User: What chemical problem does the carrier domain-containing protein from Halieaceae pose for a nanobody?

Target: MADYQSCLAFLCELLQKYNRKRVMINENTGLVTDLGLSSLEVMEVIEQIEDHYDISIPLNILPDVNTVADLARKIRDINS

Starting nanobody: EVQLVESGGGLVQAGGSLRLSCVASGIIDDDDLMAWYRQPPGNERDWVATIVGDDTFYADSVKGRFTVSRDNAKNTLYLQMNSLEPEDTATYYCWDMRSQIWGQGTLVTVSS

Backbone model:
């Protein structure tokens, strides 16, 4: 089960591994703009999400995902 | 800062081939994810192919027929489209993850 709040909690914890700038990670945090993730790191994060939820995240959503909230909503929608 | 311009679209008969180009005005490199998307008339945008580093990824509907490649010296992303089908008719867009910029699109029409 992947409601929004559980997805948000998982993502915030997962993204701490990439938090080189030691910023507060919340739903408004930008993956590229705030955390500075490289393209490869974004793909690594997606793979970890797919493994955790046992889902396939379609690559057509990538241009629509900027913040942690954006990603959490997409995960929720895929599992709904 | 990057601007993207697609070209190479046109009218082609089913079974034919086209090569699309996407020229970046800024510097691109292997660490950047670039991708092709398409929007069929009256439908939502679909993912086509992605290249990042040495890795390429394809939608099931195009696997084996389309090849994405990149020439960093020319700041150009390519999509080789073979064995075209009418269902491939769409406006094709390139997208760059680092800059999060889209190109303007190039229309591909595949007639039966």
């Amino acid at each position: 089960m992947a409601d929004y709040q559980s997805c948000l909690a998982f993502l915030c914890e997962l993204l701490q591994k990439y938090n080189r700038k030691r910023v507060m990670i919340n739903e408004n945090t930008g993956l590229v703009t705030d955390l500075g993730l490289s393209s490869l790191e974004v793909m690594e994060v997606i793979e970890q999400i797919e493994d955790h939820y046992d889902i396939s995240i379609p690559l057509n959503i990538l241009p629509d995902v900027n913040t942690v909230a954006d990603l959490a909503r997409k995960i929720r929608d895929i599992n709904s | 800062e990057v601007q993207l311009v697609e070209s190479g679209g046109g009218l082609v008969q089913a079974g034919g081939s086209l090569r699309l180009s996407c020229v970046a005005s800024g510097i691109i490199d292997d660490d950047d994810l670039m991708a092709w998307y398409r929007q069929p008339p009256g439908n939502e945008r679909d993912w086509v192919a992605t290249i990042v580093g040495d890795d390429t990824f394809y939608a099931d509907s195009v696997k084996g027929r389309f090849t994405v490649s990149r020439d960093n010296a020319k700041n150009t992303l390519y999509l080789q489209m073979n064995s075209l089908e009418p269902e491939d008719t769409a406006t094709y867009y390139c997208w760059d993850m680092r800059s999060q910029i889209w190109g303007q699109g190039t229309l591909v029409t595949v007639s039966s």

Expert: The site is mostly helical and mixes greasy side chains (target V32, L40, V42, M43, L59, L62, P63) with polar ones (S39, N60, D64, N66). A binder has to cover the former without leaving the latter short of hydrogen bonds. Every structure and binding verdict here comes from computation, with no measurement behind it. Numbering is sequential along each chain, not by an antibody scheme.

User: What does W95->M do in the binder's CDR3?

Expert: The variant is predicted to bind far worse. W95 lies against target L62 and P63, and with methionine no reliable complex emerges. A thin, flexible chain probably cannot replace the broad ring.

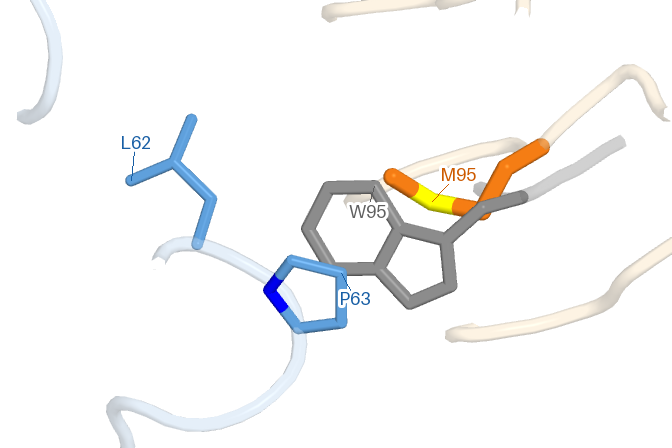
W95->M beside target L62 and P63, with the old side chain gray, the new one orange and target residues blue. Here and below, any dashes link polar atoms that lie close in one sampled model; the description keeps to bonds found in a majority of the models.

User: And M97->L, in the same loop?

Expert: It ranks higher and becomes the incumbent. Leucine keeps methionine's contacts with target S39 and V42, though not L62 in this model, and binder D32 gains a hydrogen bond to S39. The less flexible side chain may settle more easily here.

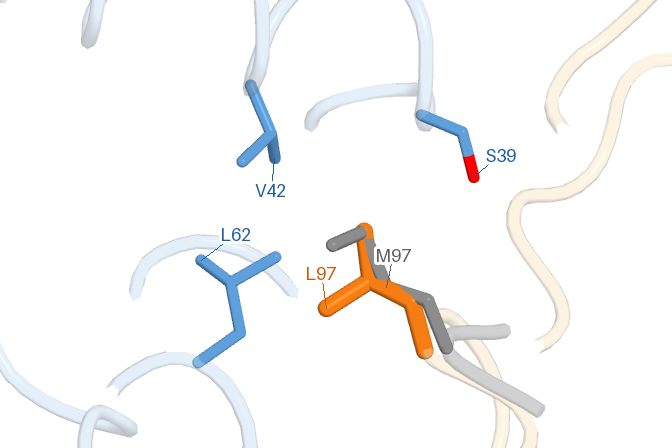
M97->L with target S39, V42 and L62.

User: Next, V52->M in CDR2 with R98->P in CDR3?

Expert: The modelled interface improves, and both changes carry forward. Valine only grazes target S39 and L40, whereas the longer methionine rests on them and reaches M43. Position 98 stays peripheral. Binder R45 gains a hydrogen bond to the target N60 backbone, while D32 loses its bond and F57 leaves target L59. The added hydrophobic cover plausibly helps, but neither change is isolated.

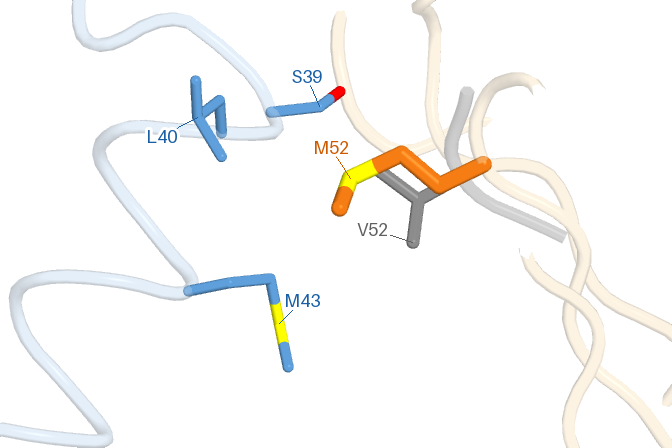
V52->M with target S39, L40 and M43.

User: What about D32->N, L33->T, L97->M and Q100->K?

Expert: Predicted binding is far worse, with no dependable pose. In the incumbent, L33 in CDR1 touches target M43 and hydrogen-bonds through its backbone to S39, while Q100 in CDR3 bonds to N66. Either interaction could be disturbed, and leucine 97 is gone too.

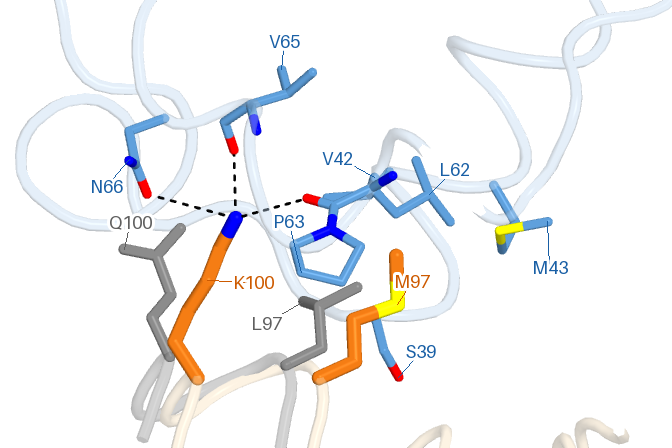
L97->M and Q100->K amid target S39, V42, M43, L62, P63, V65 and N66.

User: L97->F with P98->V?

Expert: This pair ranks far lower. Phenylalanine adds target V32 to leucine's contacts, and valine remains as marginal as proline. Binder D32 regains its bond to S39, but R45 loses its bond to N60. The contacts alone do not explain so large a drop.

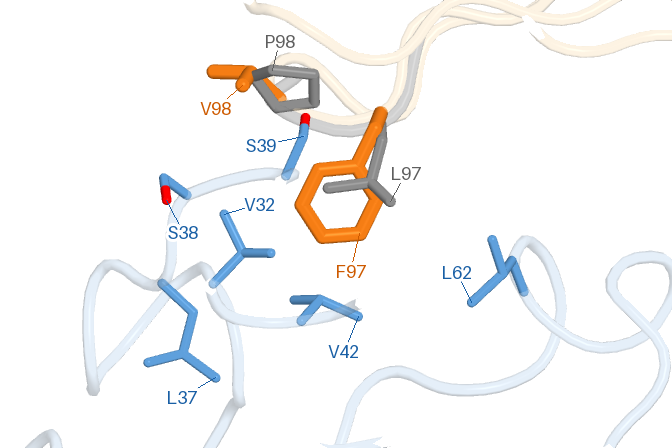
L97->F and P98->V near target V32, S39, V42 and L62.

User: How do D30->Y and M34->L fare in CDR1?

Expert: The ranking is essentially unchanged, so the incumbent stays. Neither position holds a steady contact with the target before or after.

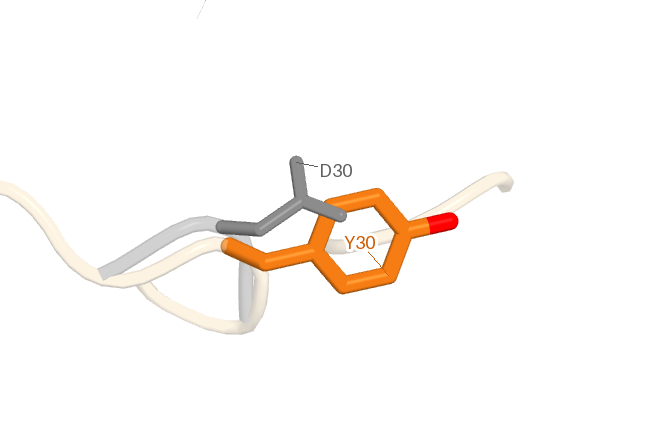
D30->Y, with no target residue close enough to draw.

User: D31->E, L33->E, T50->V and M52->F?

Expert: They are predicted to impair binding severely, and the complex cannot be placed with confidence. D31 and T50 only brush the target, but L33 and M52 both cover its M43. A charge and a rigid ring may suit that greasy spot poorly, though the blame cannot be divided.

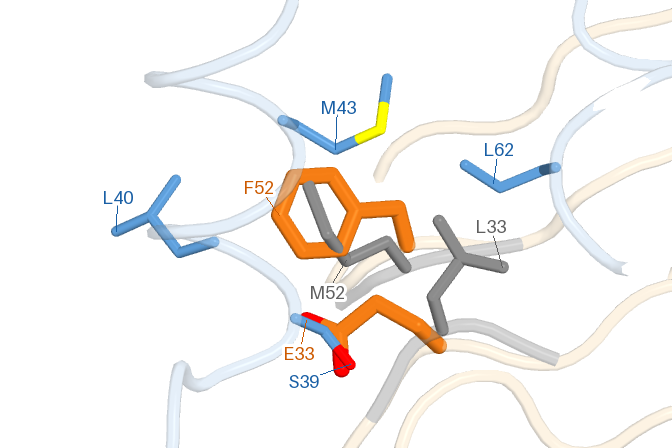
M52->F and L33->E laid onto the earlier design's pose, with target S39, L40, M43 and L62.

User: What does L97->F do alone?

Expert: It is inferior by the score. The ring again reaches target V32 as well as S39 and V42, so extra contact need not mean a better fit. The loss is smaller than with P98->V included, suggesting that valine adds its own cost in that pair.

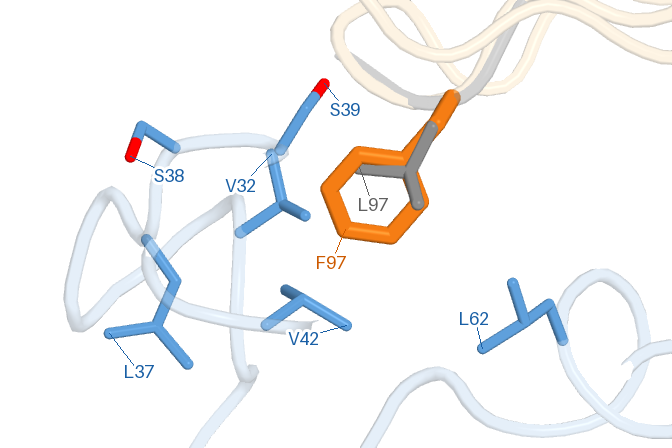
L97->F near target V32, S39, V42 and L62.

User: And F57->Y in CDR2?

Expert: It ranks about level and is not kept. Phenylalanine has no steady contact in the incumbent, and tyrosine merely skims target L59. The bond from binder R45 to N60 disappears without an evident penalty.

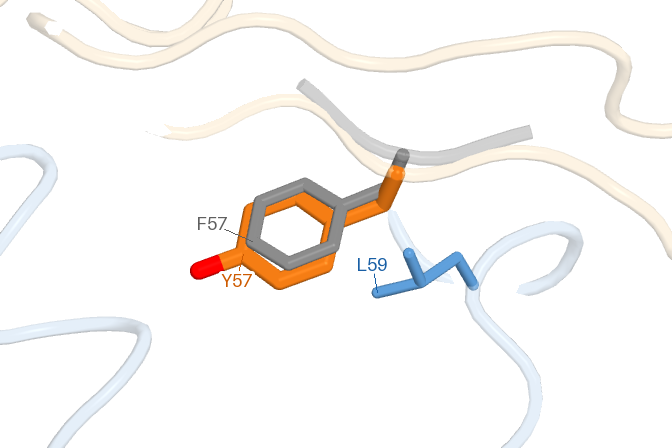
F57->Y beside target L59.

User: Now D32->N, L33->M, T50->I and W95->F?

Expert: The variant ranks far lower and finds no convincing pose. Methionine keeps position 33 greasy and phenylalanine keeps 95 aromatic, so shape and size may matter against target M43, L62 and P63. The changes at the fringe could also contribute.

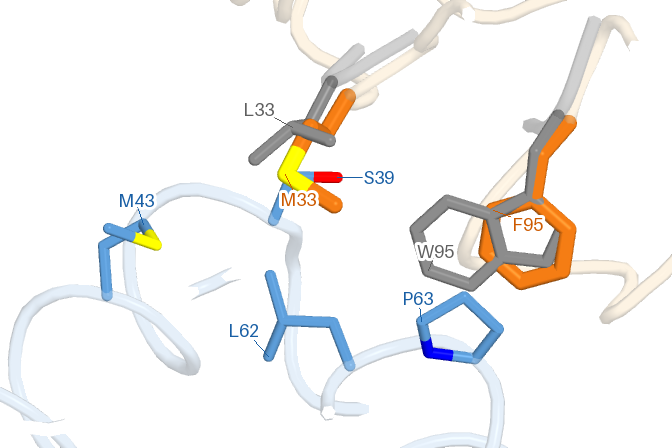
L33->M and W95->F with target S39, M43, L62 and P63.

User: L33->S, T50->V, M52->H and L97->V?

Expert: The modelled interface deteriorates sharply, leaving no trustworthy arrangement. Binder L33, M52 and L97 surround target S39 and cover L40, V42 and M43. Shorter or more polar replacements probably leave that patch poorly covered.

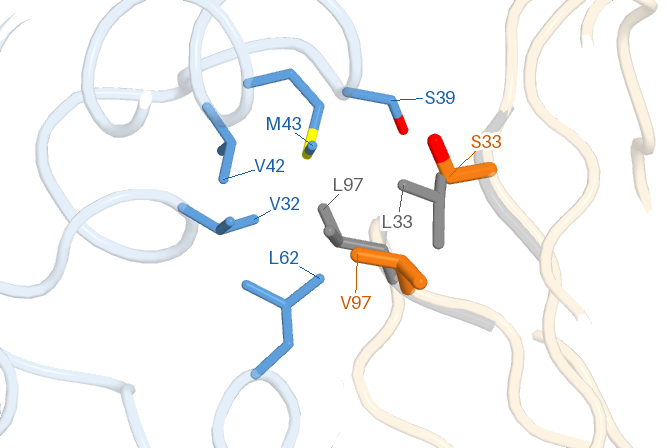
L33->S and L97->V laid onto the earlier design's pose, with target V32, S39, V42, M43 and L62.

User: What about M34->L, T56->I, F57->Y and S99->R?

Expert: This variant is predicted to bind better and becomes the incumbent. None of these positions steadily touches the target, before or after, so their contacts offer no explanation. An effect on loop shape is possible, but no single change can take the credit.

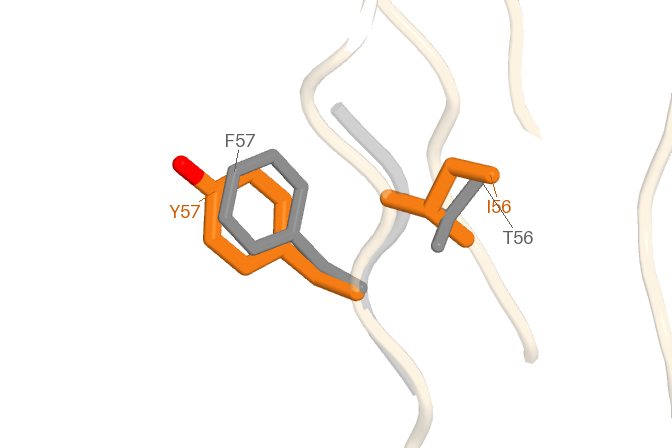
F57->Y and T56->I, with no target residue close enough to draw.

User: T50->M, M52->F, W95->L and Q100->N?

Expert: They are far inferior by the score, with no reliable docking. The ring over target L62 and P63 is removed, as is the methionine on L40 and M43. Shortening Q100 may also put target V32 and N66 out of reach.

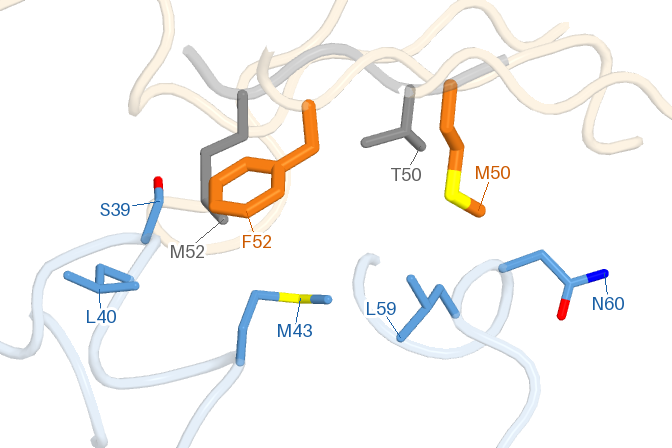
M52->F and T50->M with target S39, L40, M43, L59 and N60.

User: D30->Y, L34->M, M52->I and I56->T?

Expert: The variant ranks lower. Of these positions only 52 has steady target contacts, and isoleucine keeps L40 while losing S39 and M43. Binder D31 now meets L40. Shorter reach at 52 is a plausible cause, although two changes from the last gain are also undone.

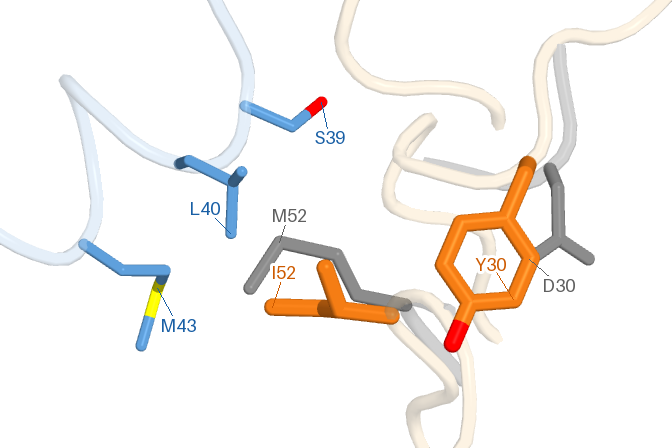
M52->I and D30->Y, with target S39, L40 and M43.

User: And M52->I with R99->H?

Expert: This is predicted to bind worse. Isoleucine touches target S39 and L40 but misses M43, and binder D31 again meets L40. Position 99 has no steady contact either way, which points tentatively to the loss of methionine.

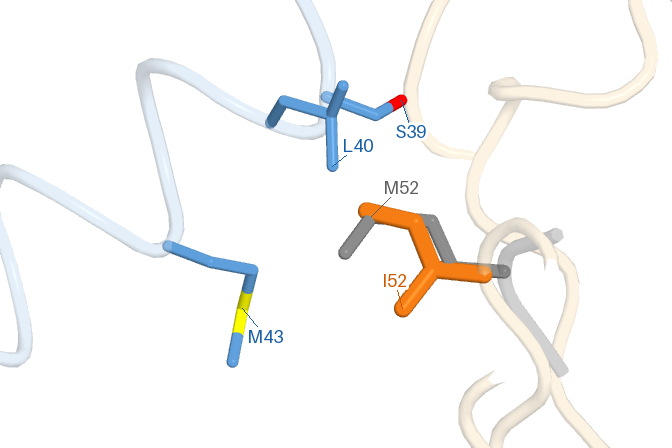
M52->I with target S39, L40 and M43.

User: W95->H with L97->G?

Expert: Together they rank far lower, and the pose becomes uncertain. In this incumbent both side chains meet target L62, with W95 also on P63 and L97 on S39 and V42. A small polar ring and a glycine would remove much of that hydrophobic surface.

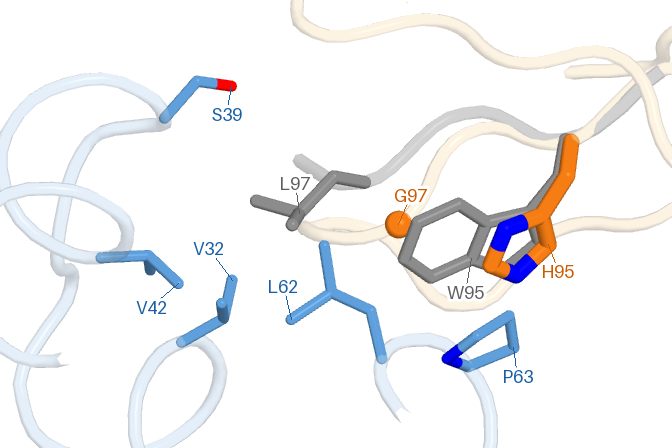
L97->G and W95->H laid onto the earlier design's pose, with target V32, S39, V42, L62 and P63.

User: T50->S, L97->M, P98->T and Q100->L?

Expert: The modelled interface deteriorates greatly. Serine loses the faint touch on target L59, and methionine lacks the L62 contact. Leucine 100 stays on V32, but its side chain cannot hydrogen-bond to N66. Threonine 98 gains a bond to S39, apparently too little to compensate.

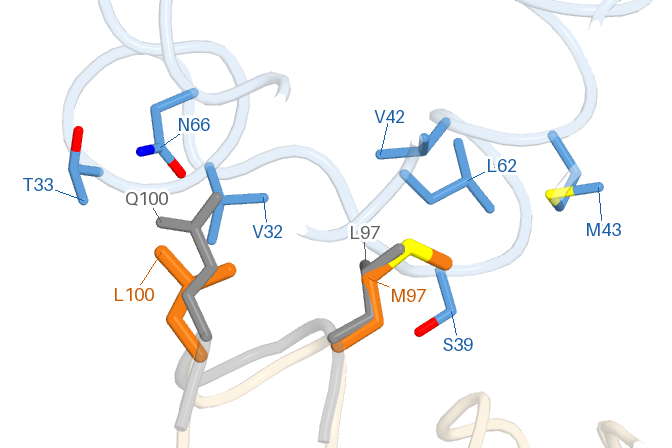
L97->M and Q100->L amid target V32, S39, V42, M43, L62 and N66.

User: M52->I with P98->W?

Expert: The pair is predicted to impair binding. Where proline hardly meets the target, tryptophan spreads over V32, G36, L37 and S38. Yet isoleucine again misses M43, and the new surface brings no net gain.

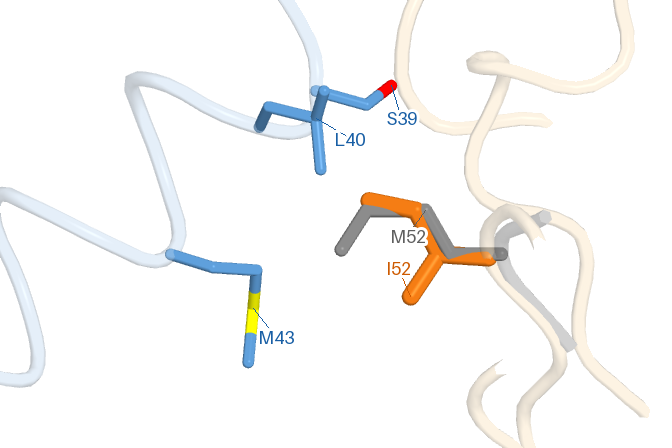
M52->I with target S39, L40 and M43.

User: What does L33->S do alone?

Expert: It is predicted to bind far worse, with no credible pose. Serine still has the backbone atoms that could bond to target S39, so the likely loss is leucine's hydrophobic bulk against M43, or its support of the loop.

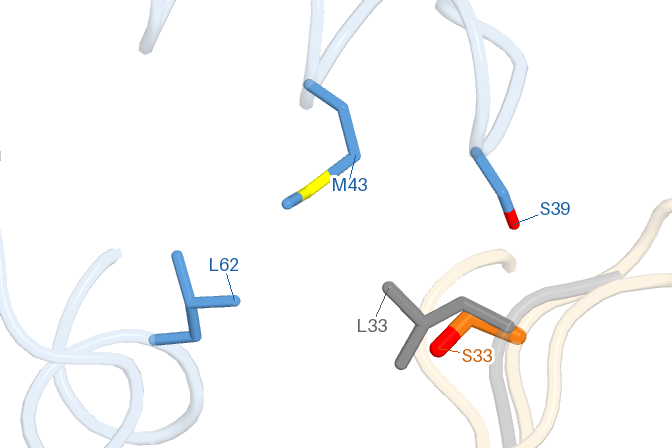
L33->S with target S39, M43 and L62.

User: Which design comes out best?

Expert: The incumbent carrying M34->L, V52->M, T56->I, F57->Y, M97->L, R98->P and S99->R. It ranks far above the start, although its predicted interface is only moderately confident.

Final nanobody: EVQLVESGGGLVQAGGSLRLSCVASGIIDDDDLLAWYRQPPGNERDWVATIMGDDIYYADSVKGRFTVSRDNAKNTLYLQMNSLEPEDTATYYCWDLPRQIWGQGTLVTVSS

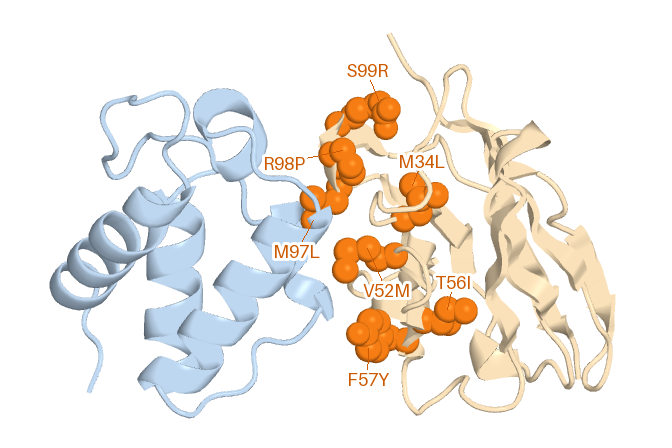
The final complex, with the target pale blue, the binder pale orange and side chains that differ from the start as orange spheres.

User: So what does this target want from a binder?

Expert: The predictions favor closely fitted hydrophobic side chains. Single changes give the clearest support for tryptophan at binder 95 over target L62 and P63, leucine at 33 against M43, and leucine at 97 against S39 and V42. Methionine at 52, long enough to span L40 and M43, is also favored, though it is only ever changed in combination.

Around these, the model places binder Q100 on target V32 with a hydrogen bond to N66. The framework contributes too: Y37 bonds to the L59 backbone, R45 bonds to the N60 backbone and forms a salt bridge with D64, W47 covers L59 and N60, and W102 covers P63. Those framework residues are never varied, so their importance is untested.

The predictions argue against shrinking 95, making 33 small and polar, putting phenylalanine at 97 or shortening 52. Binder positions 30, 34 and 57 look more tolerant, and extra contacts alone do not make a design rank higher.